The target is the divalent cation tolerance protein from Vibrio, or possibly one domain of it: MNAPFCMVLTTTNNPQTTKRLIDAILIQKLAACVQCSSIDSHYLWQGKVCNDKETLLVIKTTDASYAALERLIIDLHDYETPQVIKVPFSEGAFAYLQWINQTTQTDSES

The starting antibody Fv, with heavy (H:) and light (L:) chains each numbered sequentially: VH: EVQLQQSGAELVKPGSSVKISCKTSGDSFTLYFINWVKQSHGKSLEWIGNILAKYDHTRYNQKFKGKATLTVDKSSSTAYIQLNSLTSEDSAVYYCARPNSPLSKDPDDGFAYWGQGTTLTVSS VL: DIVMTQSPASLSASVGDTVTITCRASEFYSDDLTWYQQKQGGSPQLLVYAVSNLADAVPSRFSGSGSGTQFSLKINRLQPEDFGTYYCQHRYGYLLAFGGGTKLEIK

Predicted starting complex, target first:
């Protein structure tokens, strides 16, 4: 079990997109866990300082799943330029890391 | 076998609307992005947009926003493109296409399946 | 706007020749490039995906290469069934862009 691990961060501004992303990510086994937190975002857009309430999704997965996960988030998001950031991690409790690895394994045998 | 069967050729007048269908068979319908592509008179292919039936989720090329509307009928495994306010510049062959993998499970797999194309002629 | 510049626009070649078609992207963040072949009267068909992976049943005389903004399709020992039009496709974000095509004709 040598698969590197990562968290993936993305944000949404409505419950429908949040539900759609969570459903798709878990159905495709692209993550073991999706955690949601309410956040207050401040950012620059079109020359203006904007402030919005958003939902932060923290997605626990492996590096092997990241490329497919990134594409899925971009495709199913409603933002033009969604945040999709990989945050690698190398250590954690063994049973937790093993669960992430086992949960994200594909069954794409013939 | 996966097949995408499109509706037949259309001859229409300027200002009208047309709806082209793409019926799929073989695989589960709702988990695959159905893409629409325009090919004008030996010109390059242009991506119009796509739709995923499971979530009724669409994305459009900005060039086609307001021109094209993508919909699905889950019960018949059929995707549709509606083209509005037709002009001669809309005359083209329209294709539906989809990747091999569901929900972009293989992010790099390209469009493995294409419909036969539907010729649209807009003529006064 | 993403622009894919494909060259040459047309190419005449003989059976047995080796030909190379190029595709250049105006700006990108990934090496996600796909090649399609379209024979006269037919729909486009997937040829190469992810720069260099051959689609099912595609002969090994086809090869794709490249990175960054510059990509190539090479056809060794050209066969009669290889004549037609070739298109590259690049993906960035949720958007897709096609090259202008290369028509490959028999000499």
């Amino acid at each position: 079990m040598n698969a590197p691990f990562c968290m993936v961060l993305t944000t949404t501004n409505n419950p429908q997109t949040t539900k759609r992303l969570i459903d798709a990510i878990l159905i495709q086994k692209l993550a073991a866990c999706v955690q949601c937190s309410s956040i207050d975002s401040h950012y620059l857009w079109q020359g203006k300082v904007c402030n919005d309430k958003e939902t932060l999704l923290v997605i626990k997965t492996t590096d092997a799943s990241y490329a497919a996960l990134e594409r899925l988030i971009i495709d199913l998001h409603d933002y033009e330029t969604p945040q999709v950031i990989k945050v690698p991690f190398s250590e954690g409790a063994f049973a937790y890391l093993q669960w992430i690895n086992q949960t994200t394994q594909t069954d794409s045998e013939s | 076998e996966v097949q995408l069967q499109q509706s037949g050729a259309e001859l229409v007048k300027p200002g009208s609307s047309v709806k082209i269908s793409c019926k799929t068979s073989g695989d589960s319908f709702t988990l695959y992005f159905i893409n629409w592509v325009k090919q004008s008179h030996g010109k390059s292919l242009e991506w119009i947009g796509n739709i995923l039936a499971k979530y009724d989720h669409t994305r459009y090329n900005q060039k086609f926003k307001g021109k094209a509307t993508l919909t699905v009928d889950k019960s018949s495994s059929t995707a549709y493109i509606q083209l509005n306010s037709l002009t001669s510049e809309d005359s083209a062959v329209y294709y539906c296409a989809r990747p091999n993998s569901p929900l972009s499970k293989d992010p790099d797999d390209g469009f493995a399946y294409w419909g036969q194309g539907t010729t649209l002629t807009v003529s006064s | 706007d993403i622009v894919m510049t494909q060259s040459p626009a047309s190419l005449s070649a003989s059976v047995g020749d080796t030909v190379t078609i190029t595709c250049r992207a105006s700006e990108f963040y990934s090496d996600d490039l796909t090649w399609y072949q379209q024979k006269q009267g037919g729909s486009p068909q997937l040829l190469v995906y992810a720069v260099s992976n051959l689609a099912d049943a595609v002969p090994s005389r086809f090869s794709g290469s490249g990175s960054g903004t510059q990509f190539s399709l090479k056809i060794n020992r050209l066969q009669p069934e290889d004549f037609g039009t070739y298109y590259c496709q690049h993906r960035y974000g949720y958007l897709l862009a096609f090259g202008g095509g290369t028509k490959l004709e028999i000499k």

Every structure and outcome here comes from computation, and nothing has been measured.

## Position H:108

The first mutant, H:Asp108Tyr, is predicted to bind more strongly than the starting design and becomes the current lead. The CDR-H3 aspartate only grazes target Arg71, and tyrosine makes no lasting contact, so the benefit is probably indirect. Elsewhere, L:Gly93 gains a backbone hydrogen bond to Arg71, while L:Arg91 loses its salt bridge to target Asp75.

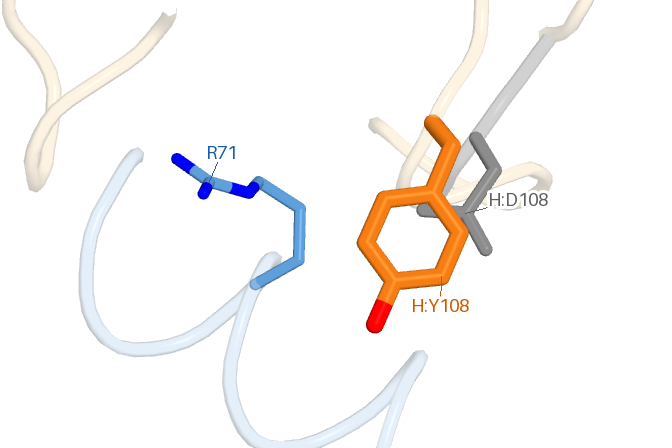
H:Asp108Tyr near Arg71, with the old side chain in gray, the new one in orange and the target in blue. In every panel, a dashed line is a polar contact in that particular model; some don't hold up in repeat predictions, and the text doesn't count them.

## Position H:103

Modeling H:Leu103Phe suggests that it impairs binding, so the current lead stays. This CDR-H3 leucine rests against target Gln28, and phenylalanine reaches Leu76 as well. However, H:Phe33 loses its packing on Leu76, and H:Tyr55 its hydrogen bond to the Ala24 backbone. H:Arg59 trades a bond to the target backbone at Tyr79 for one at Asp75. In this setting, the ring seems to unsettle its neighbors.

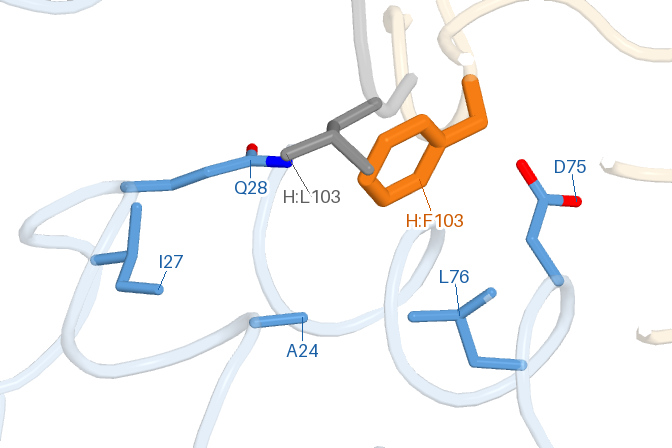
H:Leu103Phe with target Ala24, Gln28 and Leu76.

## Positions H:55, L:32 and L:94

With H:Tyr55Arg, L:Asp32Trp and L:Tyr94Val, the modeled interface is far less stable, and no reliable pose emerges. In the current lead, H:Tyr55 in CDR-H2 lies against target Arg20, Asp23, Ala24 and Leu76, hydrogen-bonding to Asp23 and the Ala24 backbone. L:Asp32 in CDR-L1 brushes Arg71, and L:Tyr94 in CDR-L3 packs and hydrogen-bonds with Glu80. Two well-connected rings go at once, but this mutant cannot apportion the blame.

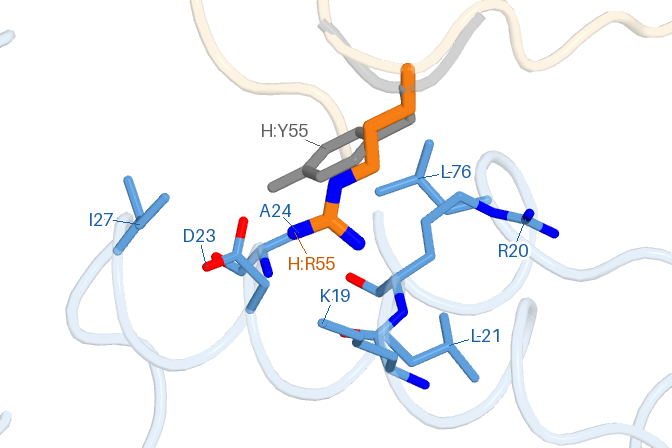
H:Tyr55Arg laid onto the earlier pose, with target Arg20, Asp23, Ala24 and Leu76.

## Position H:104

H:Ser104Arg is expected to bind far more weakly than the current lead. The small CDR-H3 serine just touches target Ala68 and Leu72, while the arginine mutant has no dependable pose. A long, charged side chain probably fits poorly beside these nonpolar residues and the positive Arg71.

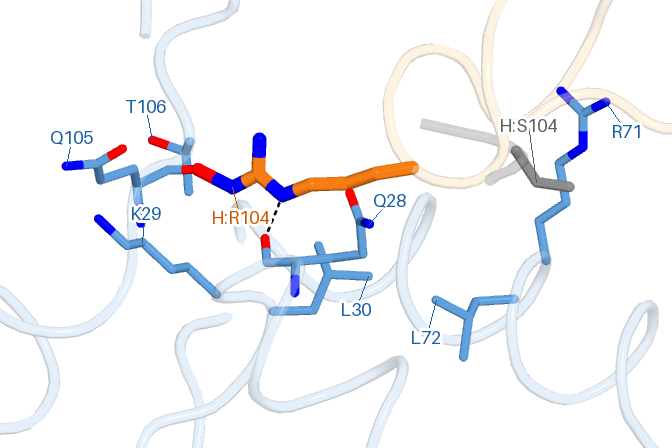
H:Ser104Arg with target Leu30, Arg71 and Leu72.

## Positions H:57, H:59 and H:103

Combining H:His57Glu, H:Arg59Tyr and H:Leu103Tyr appears in the model to impair binding severely, leaving the binder's placement uncertain. H:His57 had packed against target Arg20 and Leu76 and hydrogen-bonded to Arg20 and the backbone of Asp75 and His77. Its CDR-H2 neighbor H:Arg59 had bonded to the backbone of Ile74, His77 and Tyr79, and H:Leu103 had leaned on Gln28. Disrupting that hydrogen-bond network is a likely cause, though the mutations cannot be separated here.

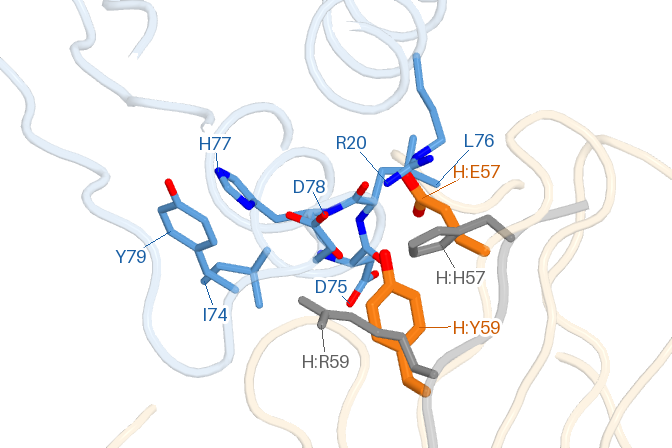
H:His57Glu and H:Arg59Tyr laid onto the earlier pose, with target Arg20 and Ile74 through Tyr79.

## Position H:28

After H:Ser28Thr, the predicted interface is about as stable as before, and the mutation is not kept. Neither residue makes sustained contact with the target from this CDR-H1 position, so an extra methyl group plausibly matters little.

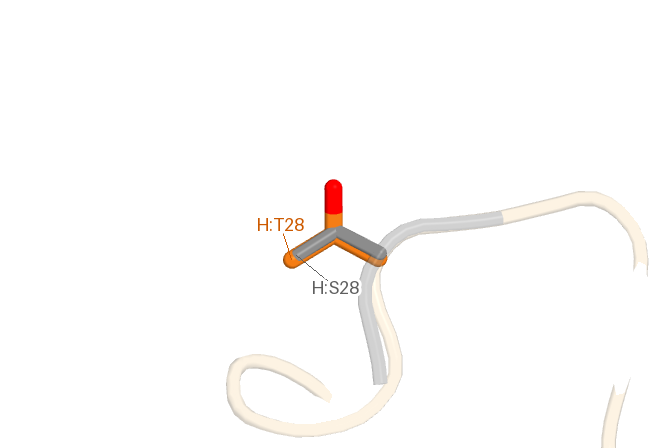
H:Ser28Thr, with no target residue close enough to draw.

## Position H:52

The H:Leu52Tyr mutant is computed to bind much more weakly than the current lead. The CDR-H2 leucine lightly touches target Leu76. With tyrosine, the binder adopts a different pose and this position has no stable contact. The larger, more polar side chain may not fit the original arrangement.

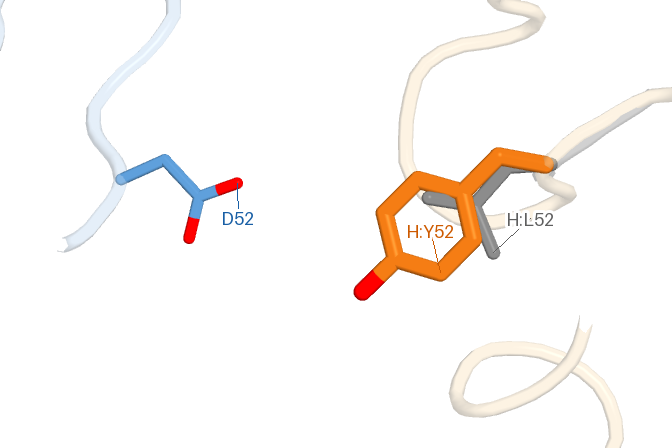
H:Leu52Tyr near target Asp52, with the old binder laid onto the new pose.

## Position H:107

H:Pro107Leu appears to impair predicted binding sharply, and no convincing complex forms. The CDR-H3 proline sits against target Ala67, Ala68 and Arg71. Its compact ring probably suits the small alanines while restraining the loop, two jobs that leucine would do less well.

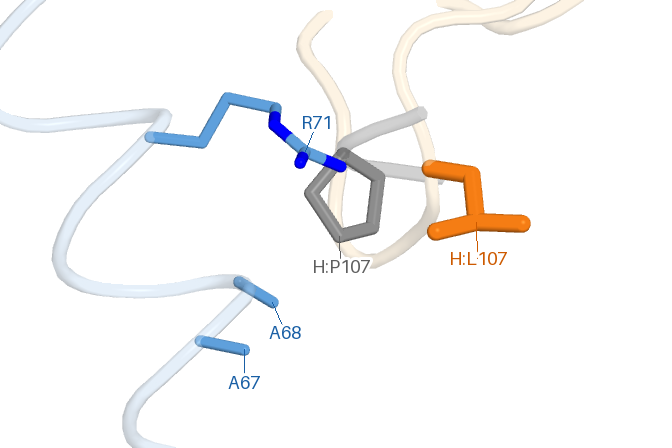
H:Pro107Leu with target Ala67, Ala68 and Arg71.

## Position L:32

With L:Asp32Trp alone, the computed interface is much less stable and has no reliable pose. One mutation from the third mutant is thus enough to cause a large loss. Since aspartate only skims target Arg71, the bulk of tryptophan may matter more than the missing charge.

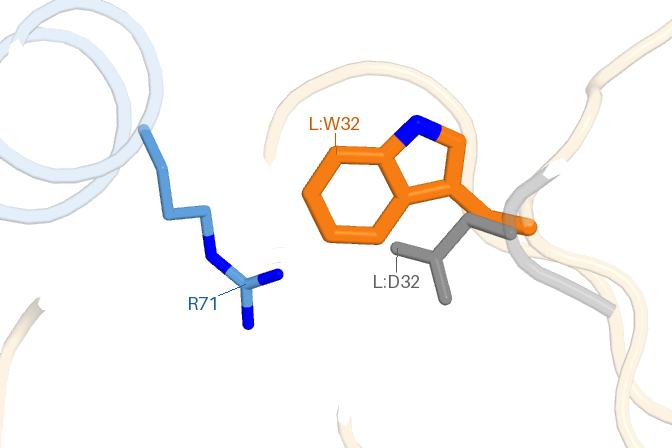
L:Asp32Trp beside target Arg71.

## Position H:59

On its own, H:Arg59Tyr is predicted to bind far more weakly than the current lead, with no well-defined pose. Arginine can donate several hydrogen bonds at once, which suits the target backbone at Ile74, His77 and Tyr79. Tyrosine's single hydroxyl is unlikely to replace them.

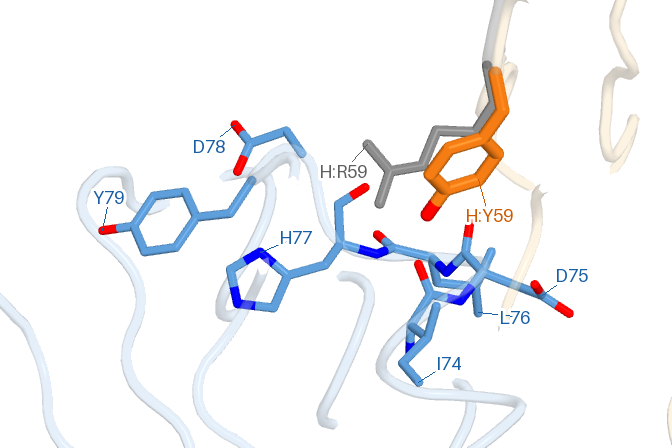
H:Arg59Tyr laid onto the earlier pose, with target Ile74 through Tyr79.

## Position H:55

In the model, H:Tyr55Leu greatly impairs binding and leaves the pose unresolved. Leucine is hydrophobic, but it lacks both the flat ring that covers target Arg20, Asp23, Ala24 and Leu76 and the hydroxyl available for hydrogen bonding. This site seems to need tyrosine's mix of shape and polarity.

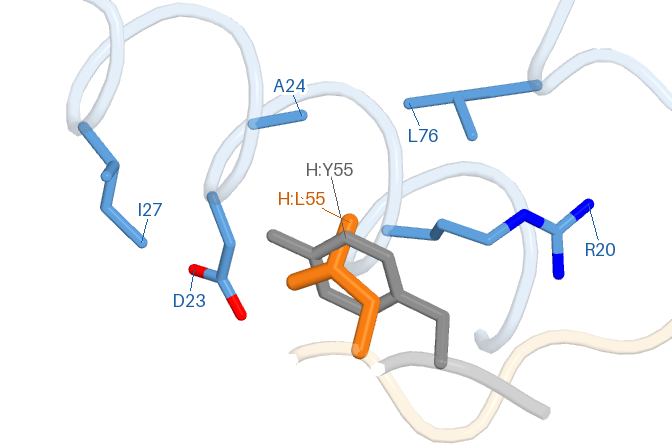
H:Tyr55Leu with target Arg20, Asp23, Ala24 and Leu76.

## Position H:104 again

H:Ser104Gly gives a more stable predicted interface and joins H:Asp108Tyr in the current lead. Glycine keeps serine's light contact with target Ala68 and Leu72 and also grazes Leu30. Next door, H:Leu103 now packs against Leu72 and Leu76. Together with the arginine result, this suggests that a minimal residue helps the loop settle against the target.

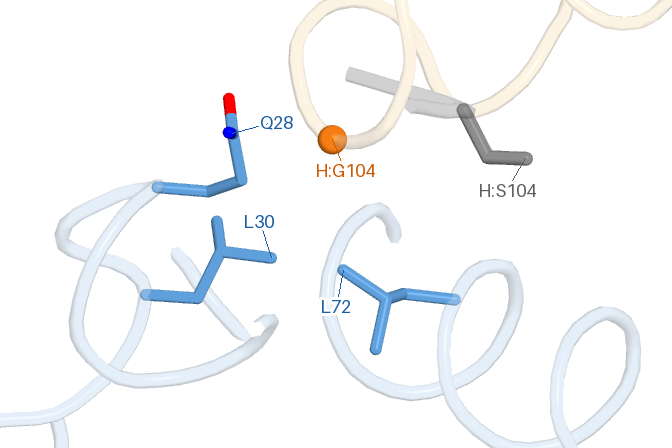
H:Ser104Gly with target Gln28, Leu30 and Leu72, the old binder laid onto the new pose.

## Positions H:34, H:103 and L:53

The mutant with H:Ile34Met, H:Leu103Phe and L:Asn53Lys is expected to bind more strongly than the current lead, and all three carry forward. Neither H:34 in CDR-H1 nor L:53 in CDR-L2 has a steady target contact, before or after. Where H:Leu103 packed on target Leu72 and Leu76, phenylalanine covers Ala24, Gln28 and Leu72 and makes a backbone hydrogen bond with Gln28.

Elsewhere, H:Leu52 packs onto Leu76, H:Lys105 hydrogen-bonds to Gln28, and H:Arg59 adds a bond to the Asp75 backbone, while L:Asp32 loses a salt bridge with Arg71. H:Gly104 may make room for the ring that fared worse earlier, but no single mutation can take the credit.

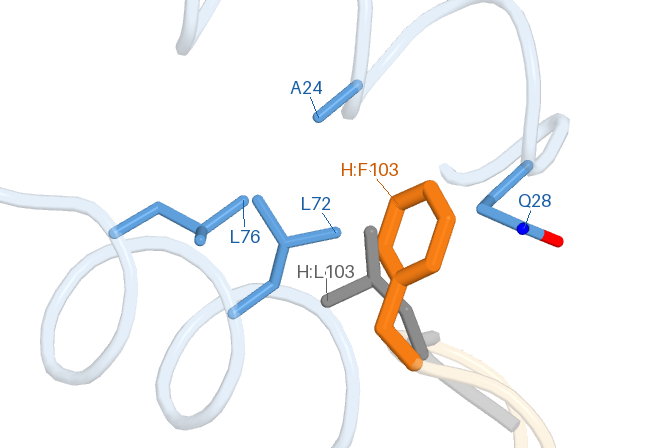
H:Leu103Phe with target Ala24, Gln28, Leu72 and Leu76.

## Positions H:108, L:93 and L:94

After H:Tyr108Arg, L:Gly93Asp and L:Tyr94Val, the modeled interface is far less stable and no trustworthy pose remains. H:Tyr108 had only brushed target Ala67, and L:Gly93 in CDR-L3 had grazed Ile74. L:Tyr94 had packed on Ile74 and Glu80 and hydrogen-bonded to the latter. The two new charges or the lost ring could each be responsible.

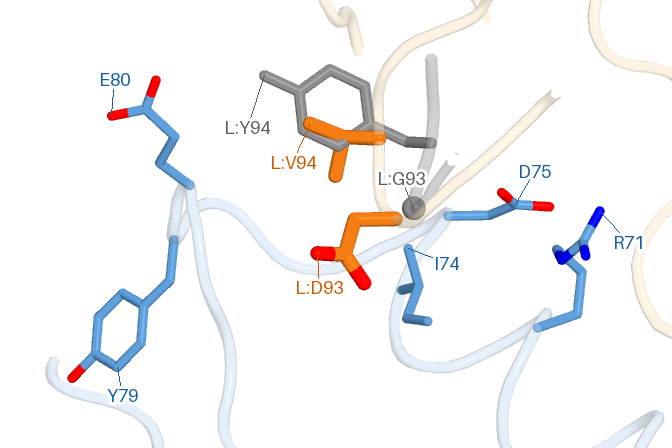
L:Tyr94Val and L:Gly93Asp with target Arg71, Ile74, Asp75 and Glu80.

## What the predictions favor

The best design overall is the thirteenth mutant: VH: EVQLQQSGAELVKPGSSVKISCKTSGDSFTLYFMNWVKQSHGKSLEWIGNILAKYDHTRYNQKFKGKATLTVDKSSSTAYIQLNSLTSEDSAVYYCARPNSPFGKDPYDGFAYWGQGTTLTVSS VL: DIVMTQSPASLSASVGDTVTITCRASEFYSDDLTWYQQKQGGSPQLLVYAVSKLADAVPSRFSGSGSGTQFSLKINRLQPEDFGTYYCQHRYGYLLAFGGGTKLEIK

It carries H:Ile34Met, H:Leu103Phe, H:Ser104Gly, H:Asp108Tyr and L:Asn53Lys. It is predicted to bind far better than the start, with a confidently modeled interface.

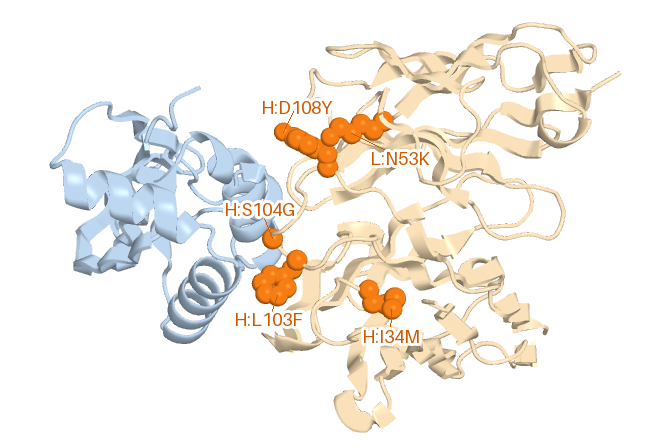
The final complex, with the target in pale blue, the binder in pale orange and the mutated side chains as orange spheres.

The predictions favor tyrosine at H:55 against the target's Arg20–Ala24 helix, and arginine at H:59 to bond with the backbone between Ile74 and Tyr79. H:His57 links those regions, while H:Phe33 and H:Leu52 give Leu76 hydrophobic partners. Target Glu80 pairs with L:Tyr94 and the framework residue H:Lys65. The roles of H:57, H:33, L:94 and H:65 rest on contacts, since none was mutated alone.

In CDR-H3, the models prefer proline at H:107 against target Ala67 and Ala68, glycine at H:104, and tyrosine over aspartate at H:108. Phenylalanine at H:103 is favored only alongside its companion mutations. The changes to avoid are added bulk at H:52, H:104 or L:32, and replacements that give up the hydrogen bonds of H:Tyr55 and H:Arg59 or the ring of H:Pro107.